A protein surface made largely of nonpolar helical side chains poses a problem of fit. A binder must cover it closely enough to exclude water, without crowding it, while accommodating the charged groups that interrupt it. The target here, DNA-directed RNA polymerase subunit Rpo6, presents such a surface, and the starting design is a 91-residue minibinder.

Target sequence: MGPPKLTRFERARIVGARALQIAMGAPILIKPSKIPTNPIDIAIEELKRGVLPITIRRTLPDGVTYQDIPIKWLL

Starting binder sequence: MLSLLLFAVLRADPNSGTMQIEIRGPDGTPFYFTFDLDSDDYPSDLKSRVIRVLSKFPGISSRTLSKIISIIRYIFEFFRRFLRRRRRRLR

Folding the sequences together gives this model.
């Protein structure tokens, strides 16, 4: 029903929230040969690799019904 | 179970022009920062609001605090630029 991929807006929401978690000490979910040092870049890499175990909520046009979609389906 | 349960949710709606950040600590108490993306002014009390919220989390260094403030500023500017670019196209 919604777009088949994460919108730019949704990507920014995910990256921003994850970067805050990382800055507050959340464990990092990737192990690349080079790990970025700042939380925003770490979150971007985590999203690109599809390792974030989160869902997003999209509201249907009726404004009351919503879908929770695993973000890995929208990469 | 106490140490790493830091929760952060970012709600931003291009139609309403608002951005909200919800942060929860280990005790589950939510704290909210709400920003008007249509405003020309950066929230003048952002630093004090962040300090007030984060004083509830033991062991947060001033360096960590600065990182969090910088991330929130970056997020705000991103969504404000996004909203302004969208409005130019819809004008």

All structures and binding effects described here come from computation and are not experimental findings.

In the starting model, the binder's second helix lies along the target, with Ile68 on target Met24, Ile71 among target Ala19, Leu20, Pro39 and Ile40, and Phe79 and Phe82 against target Phe9. From the first strand, binder Leu10 rests on target Arg13 and makes a backbone hydrogen bond to it. This design is the first lead, and each variant is built on, and compared with, the current lead.

The first variant changes binder Ala8 to Gln, Val9 to Trp, Phe79 to Ile and Phe82 to Trp. Predicted affinity falls sharply, and no reliable complex emerges. In the lead, Ala8 touches target Leu20, while the two phenylalanines cover the region around target Phe9. A polar group at one nonpolar contact and reshaped side chains at another could both disturb the fit, but their effects cannot be separated.

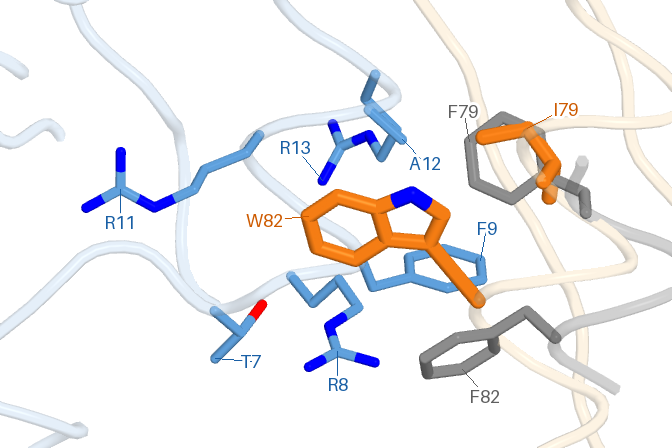
Binder Phe82 to Trp and Phe79 to Ile, overlaid on the lead's pose near target Arg8, Phe9, Ala12 and Arg13, with old side chains gray, new ones orange and target residues blue. Each close-up shows one of several predicted models, with close polar atoms joined by dashes; a bond that most other predictions lack is treated as absent in the text.

Next come binder Phe7 to Met, Leu10 to Gln, Pro14 to Lys and Ile71 to Phe. The predicted effect is strongly negative, again with no dependable placement of the binder. Leu10 and Pro14 had supplied nonpolar contacts to target Arg13 and Phe9, and both become polar. The ring at position 71 may also be too large for the space isoleucine fills.

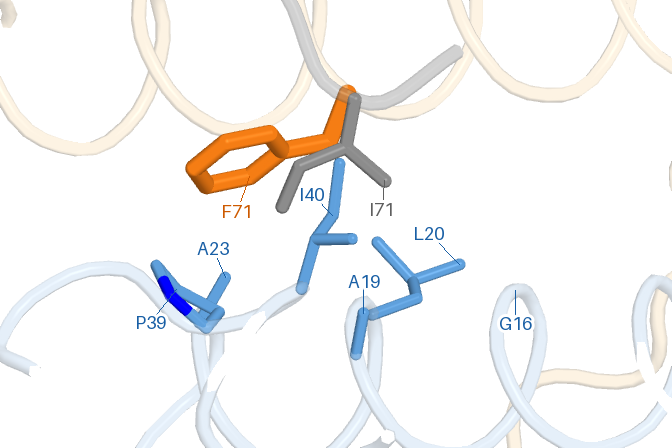
Binder Ile71 to Phe, with target Ala19, Leu20, Pro39 and Ile40.

Changing binder Asp13 to Gln, Pro14 to Val, Ile71 to Leu and Phe82 to Glu is predicted to be very harmful. The model cannot settle on a binding mode. Positions 13, 14 and 82 all border target Phe9 in the lead, so its surroundings change just as the branching at position 71 does. No single cause can be identified.

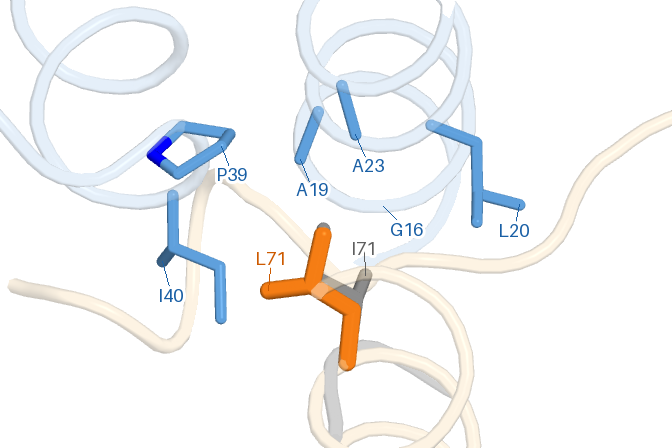
Binder Ile71 to Leu, overlaid on the lead's pose beside target Ala19, Leu20, Pro39 and Ile40.

With binder Asp13 to Phe alone, predicted affinity decreases. The aspartate only grazes target Phe9, and although an aromatic neighbor might seem a better partner, the variant has no well-defined pose. One possible inference is that this loop needs a small polar residue to hold its shape.

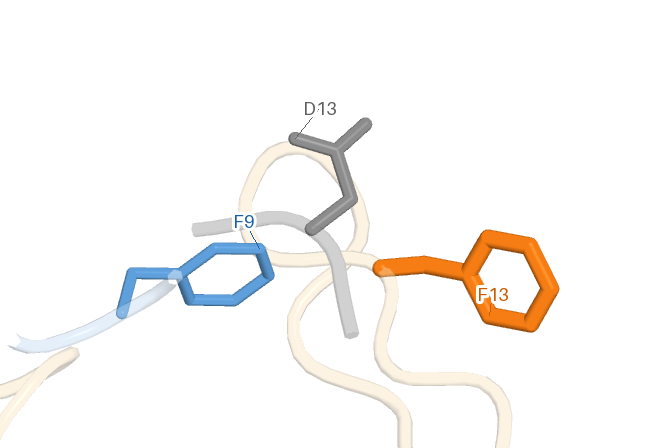
Binder Asp13 to Phe, beside target Phe9.

Binder Tyr74 to Trp makes the modelled interaction stronger. Tyrosine rests on target Ile40, whereas tryptophan keeps that contact and also reaches target Val15. The broader indole ring probably buries more nonpolar surface by spanning the two. Trp74 is carried forward in the new lead.

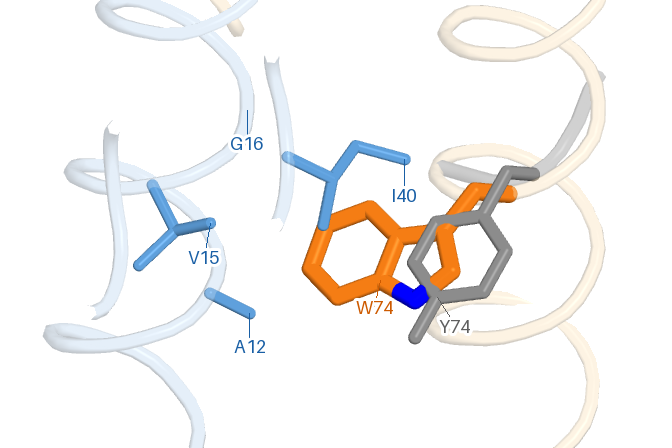
Binder Tyr74 to Trp, with target Ala12, Val15, Gly16 and Ile40.

Binder Leu4 to Phe leaves predicted affinity essentially unchanged. Neither side chain makes a lasting contact with the target, and the loss of nearby binder Leu6's contact with target Met24 has little apparent cost. The substitution is not kept.

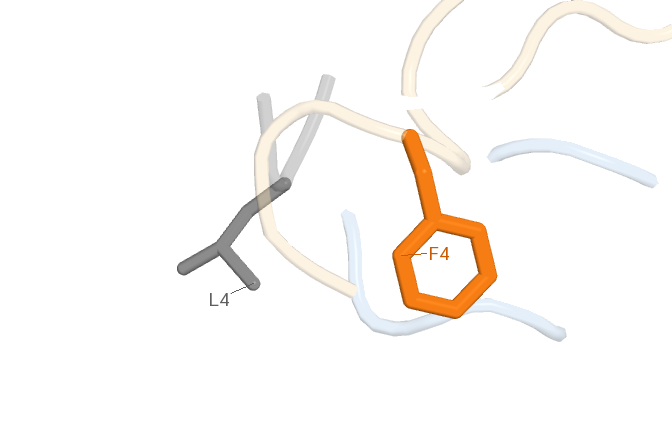
Binder Leu4 to Phe, with the old binder overlaid on the new pose and no target residue near enough to draw.

When binder Leu10 to Glu is paired with Ile71 to Val, predicted affinity falls. Glu10 forms a salt bridge with target Arg13, but the leucine's packing and backbone hydrogen bond disappear. Val71 keeps the same neighbors as isoleucine. The binder shifts, gaining contact with target Ala23 while its Leu6, Ala8 and Ala12 lose their holds. A new ion pair evidently need not repay the contacts it displaces.

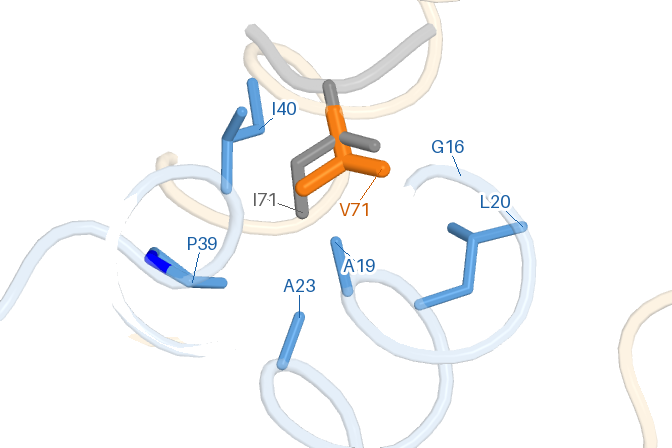
Binder Ile71 to Val, among target Ala19, Leu20, Pro39 and Ile40.

The next variant combines binder Leu4 to Lys, Leu5 to Ile, Leu10 to Pro and Ile23 to Leu, and the modelled interaction gets weaker. Positions 4 and 5 stay off the target. Proline, which has no backbone amide hydrogen and fits strands poorly, loses the hydrogen bond to target Arg13 and only brushes that residue. Binder Leu23 and Leu6 both miss target Met24. These losses plausibly outweigh a new contact between binder Trp74 and target Ala12.

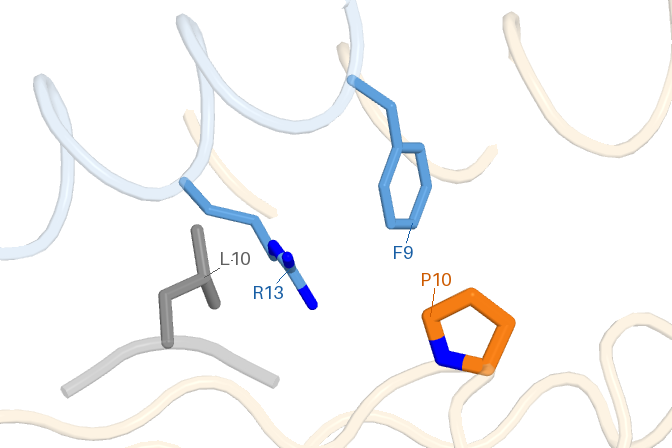
Binder Leu10 to Pro near target Phe9 and Arg13, with the old binder overlaid on the new pose.

On its own, binder Ile71 to Val is predicted to be harmless, though it brings no gain. The shorter side chain gives up target Ile40 but still meets Ala19, Leu20 and Pro39. This control points to Glu10 as the likely liability in the earlier pair. The current lead retains Ile71.

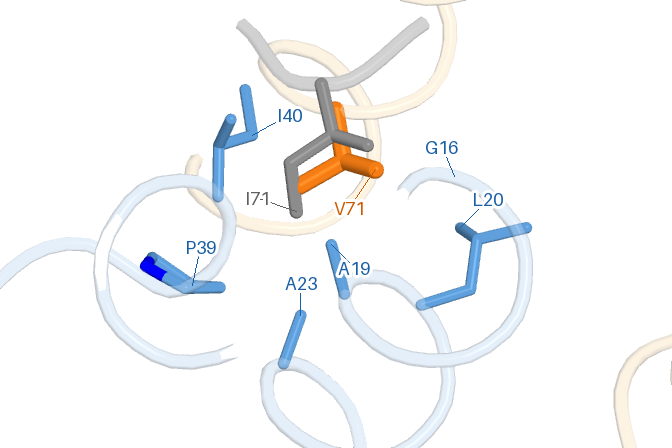
Binder Ile71 to Val as a single substitution, with target Ala19, Leu20, Pro39 and Ile40.

For binder Leu6 to Val, the predicted effect is neutral. Valine no longer reaches target Met24, suggesting that this loop contact is dispensable, perhaps because binder Ile23 and Ile68 also cover the methionine. Leu6 stays.

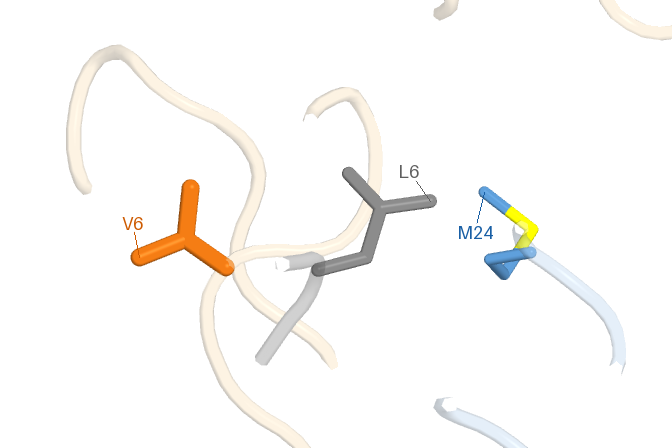
Binder Leu6 to Val, near target Met24.

With binder Phe57 to Leu and Ile68 to Leu, predicted affinity rises. Ile68 contacts target Met24, while Leu68 extends across Leu20 and Ala23 as well. Position 57 moves into glancing contact with Met24, and binder Lys67 leaves target Pro39. Leucine branches farther from the backbone than isoleucine and may fit this patch better, although neither substitution is tested alone. Both enter the current lead.

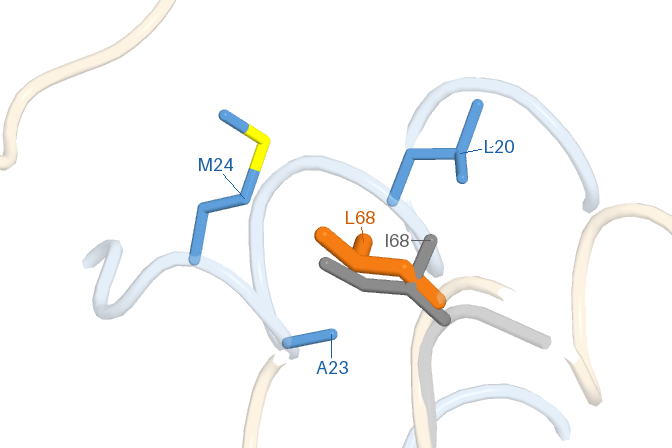
Binder Ile68 to Leu, with target Leu20, Ala23 and Met24.

Binder Leu4 to Met, Leu10 to Val, Leu68 to Phe and Ile71 to Met together have a negative predicted effect. Val10 keeps the backbone hydrogen bond to target Arg13 but packs against target Gly16 and Ala17 instead. Phe68 loses target Ala23, Met71 loses target Leu20, and Met4 merely skims target Met24. Binder Ile21 gains a contact, but Ala8, Ile23 and Trp74 each give one up. Since every replacement is nonpolar, shape seems to matter beyond hydrophobicity.

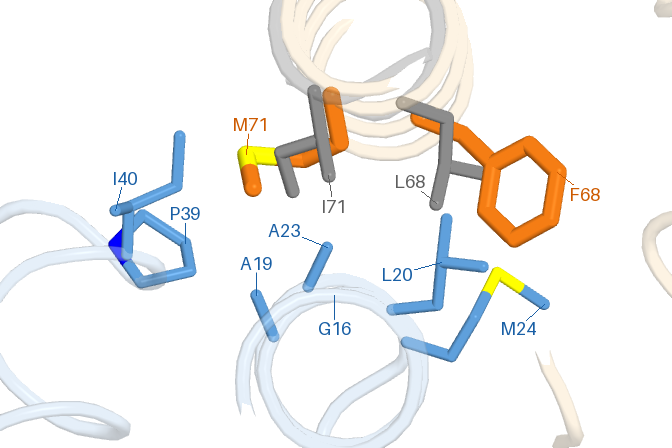
Binder Ile71 to Met and Leu68 to Phe, with target Ala19, Leu20, Ala23, Met24, Pro39 and Ile40.

The combination of binder Gly17 to Asp, Leu65 to Ile, Lys67 to Asn and Phe82 to Asp is predicted to be helpful. Positions 17 and 65 remain away from the target. Asn67 settles against target Pro39, while Asp82 keeps only a light touch on target Phe9, so a ring there appears unnecessary. Binder Leu68 loses target Leu20, but binder Leu10 gains target Gly16 and Ala17, and binder Ala12 forms a backbone hydrogen bond to target Arg13. Closer seating of this strand and loop may explain the gain. All four substitutions are carried forward.

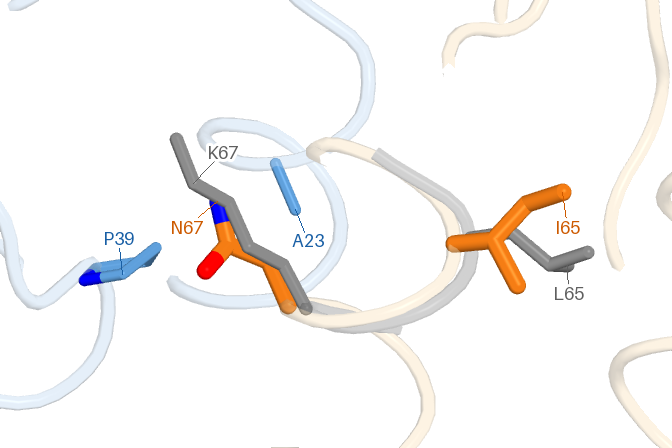
Binder Lys67 to Asn and Leu65 to Ile, with target Ala23 and Pro39.

Binder Leu6 to Tyr, Ala12 to Trp, Ile71 to Trp and Arg85 to Trp make predicted affinity fall steeply, leaving no credible bound arrangement. Replacing Arg85 removes a positive charge near target Arg8, which could be favorable. However, Ala12 lies close against target Phe9 and Arg13, and Ile71 is already well enclosed. Crowding by the large rings is a reasonable, unproven explanation.

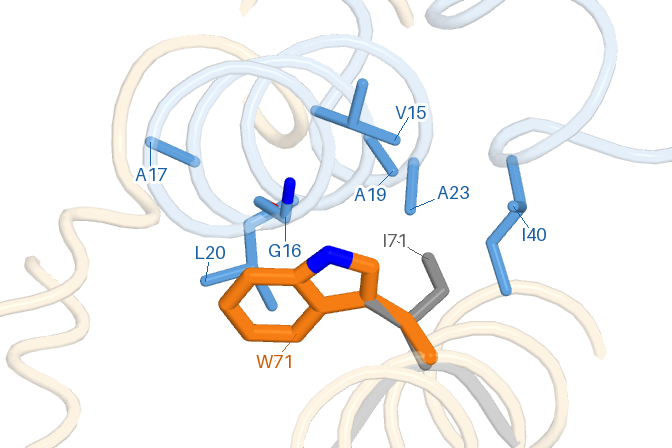
Binder Ile71 to Trp, overlaid on the lead's pose near target Val15, Ala19, Leu20 and Ile40.

Binder Leu90 to Ala makes no appreciable difference to predicted affinity. This position, at the end of the second helix, has no persistent target contact with either residue. The current lead stands.

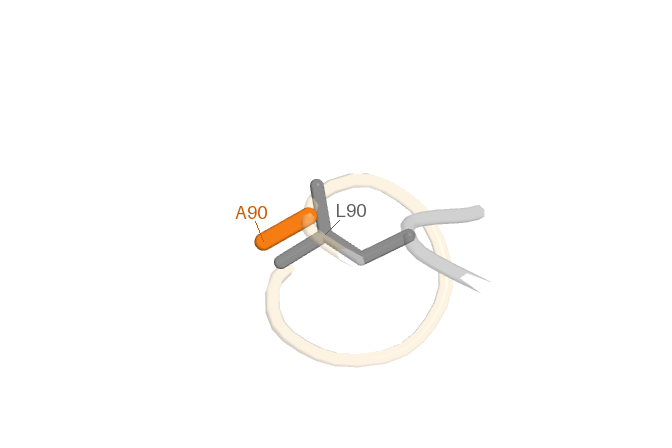
Binder Leu90 to Ala, with no target residue close enough to show.

With binder Leu6 to Val, Ala8 to Val, Leu68 to Trp and Arg86 to Tyr, the modelled interaction gets much weaker. Yet Val8 adds target Ala17 and Gln21, Tyr86 reaches target Phe9, and Trp68 trades target Ala23 for packing and a hydrogen bond to the backbone of target Leu20. Meanwhile, binder Val6 and Ile23 lose target Met24, binder Leu10 loses target Ala17, and binder Ile75 loses target Leu20. Added bulk may push established contacts apart, but the contacts alone do not explain so large a decline.

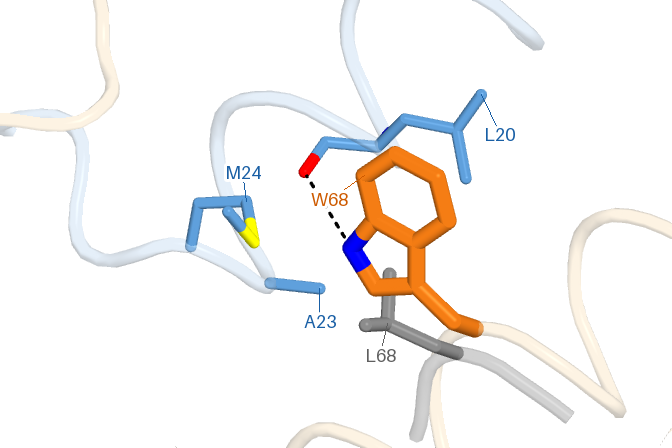
Binder Leu68 to Trp, with target Leu20, Ala23 and Met24.

Changing binder Phe7 to Leu, Val9 to Ala, Asn15 to Gly and Thr64 to Arg increases predicted affinity. Where Phe7 only grazed target Met24, Leu7 packs against it and target Ala26. Arg64 reaches farther than threonine, lying along target Ala23 and Met24 and hydrogen bonding to the Ala23 backbone. Ala9 lightly touches target Leu20, and Gly15 stays clear of the target. Binder Ala8 gains packing and a backbone hydrogen bond with target Gln21, and binder Asp13 forms a salt bridge with target Arg13. These gains appear to outweigh contacts lost by binder Leu6, Ala12 and Asn67, though the credit belongs to the set, which is kept.

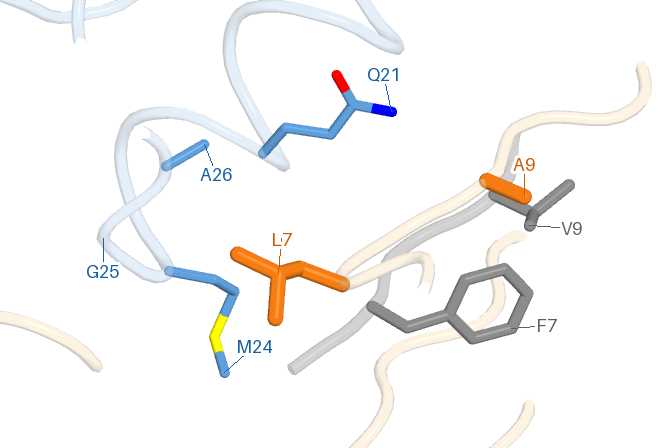
Binder Phe7 to Leu and Val9 to Ala, with target Gln21, Met24, Gly25 and Ala26.

This variant is the best design overall, with a confidently modelled interface and a predicted affinity far above that of the start.

Final binder sequence: MLSLLLLAALRADPGSDTMQIEIRGPDGTPFYFTFDLDSDDYPSDLKSRVIRVLSKLPGISSRRISNLISIIRWIFEFFRRDLRRRRRRLR

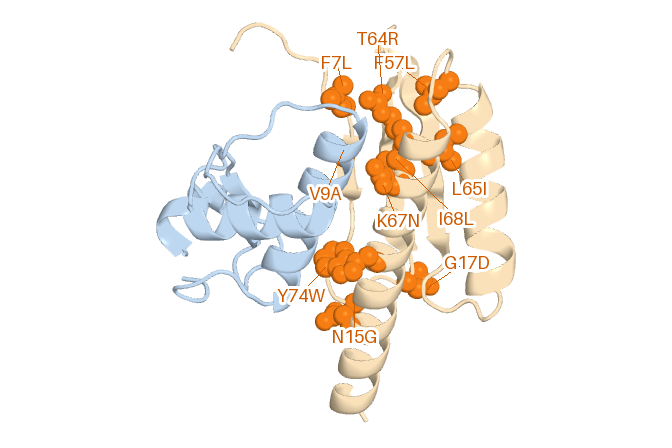
The final complex, with the target pale blue, the binder pale orange and side chains that differ from the start as orange spheres.

For this target, the predictions favor closely fitted nonpolar side chains along the binder's second helix. These are leucine at 68 against target Ala23 and Met24, isoleucine or valine at 71 against target Ala19, Leu20 and Pro39, and tryptophan at 74 across target Val15 and Ile40. Binder Ile75, Phe78 and Phe79 continue the cover toward target Phe9, while binder Leu7, Ile21 and Ile23 close around target Leu20 and Met24. The best models also keep alanine at binder positions 8 and 12, where the backbone hydrogen bonds to target Gln21 and Arg13, with leucine at 10 and proline at 14. Charged binder residues fit best where they supplement packing, as Asp13 does at target Arg13 and Arg64 does at target Ala23. The predictions disfavor phenylalanine at 13 and, on the evidence of combined substitutions, aromatic bulk at 68 or 71 and glutamate or proline in place of Leu10.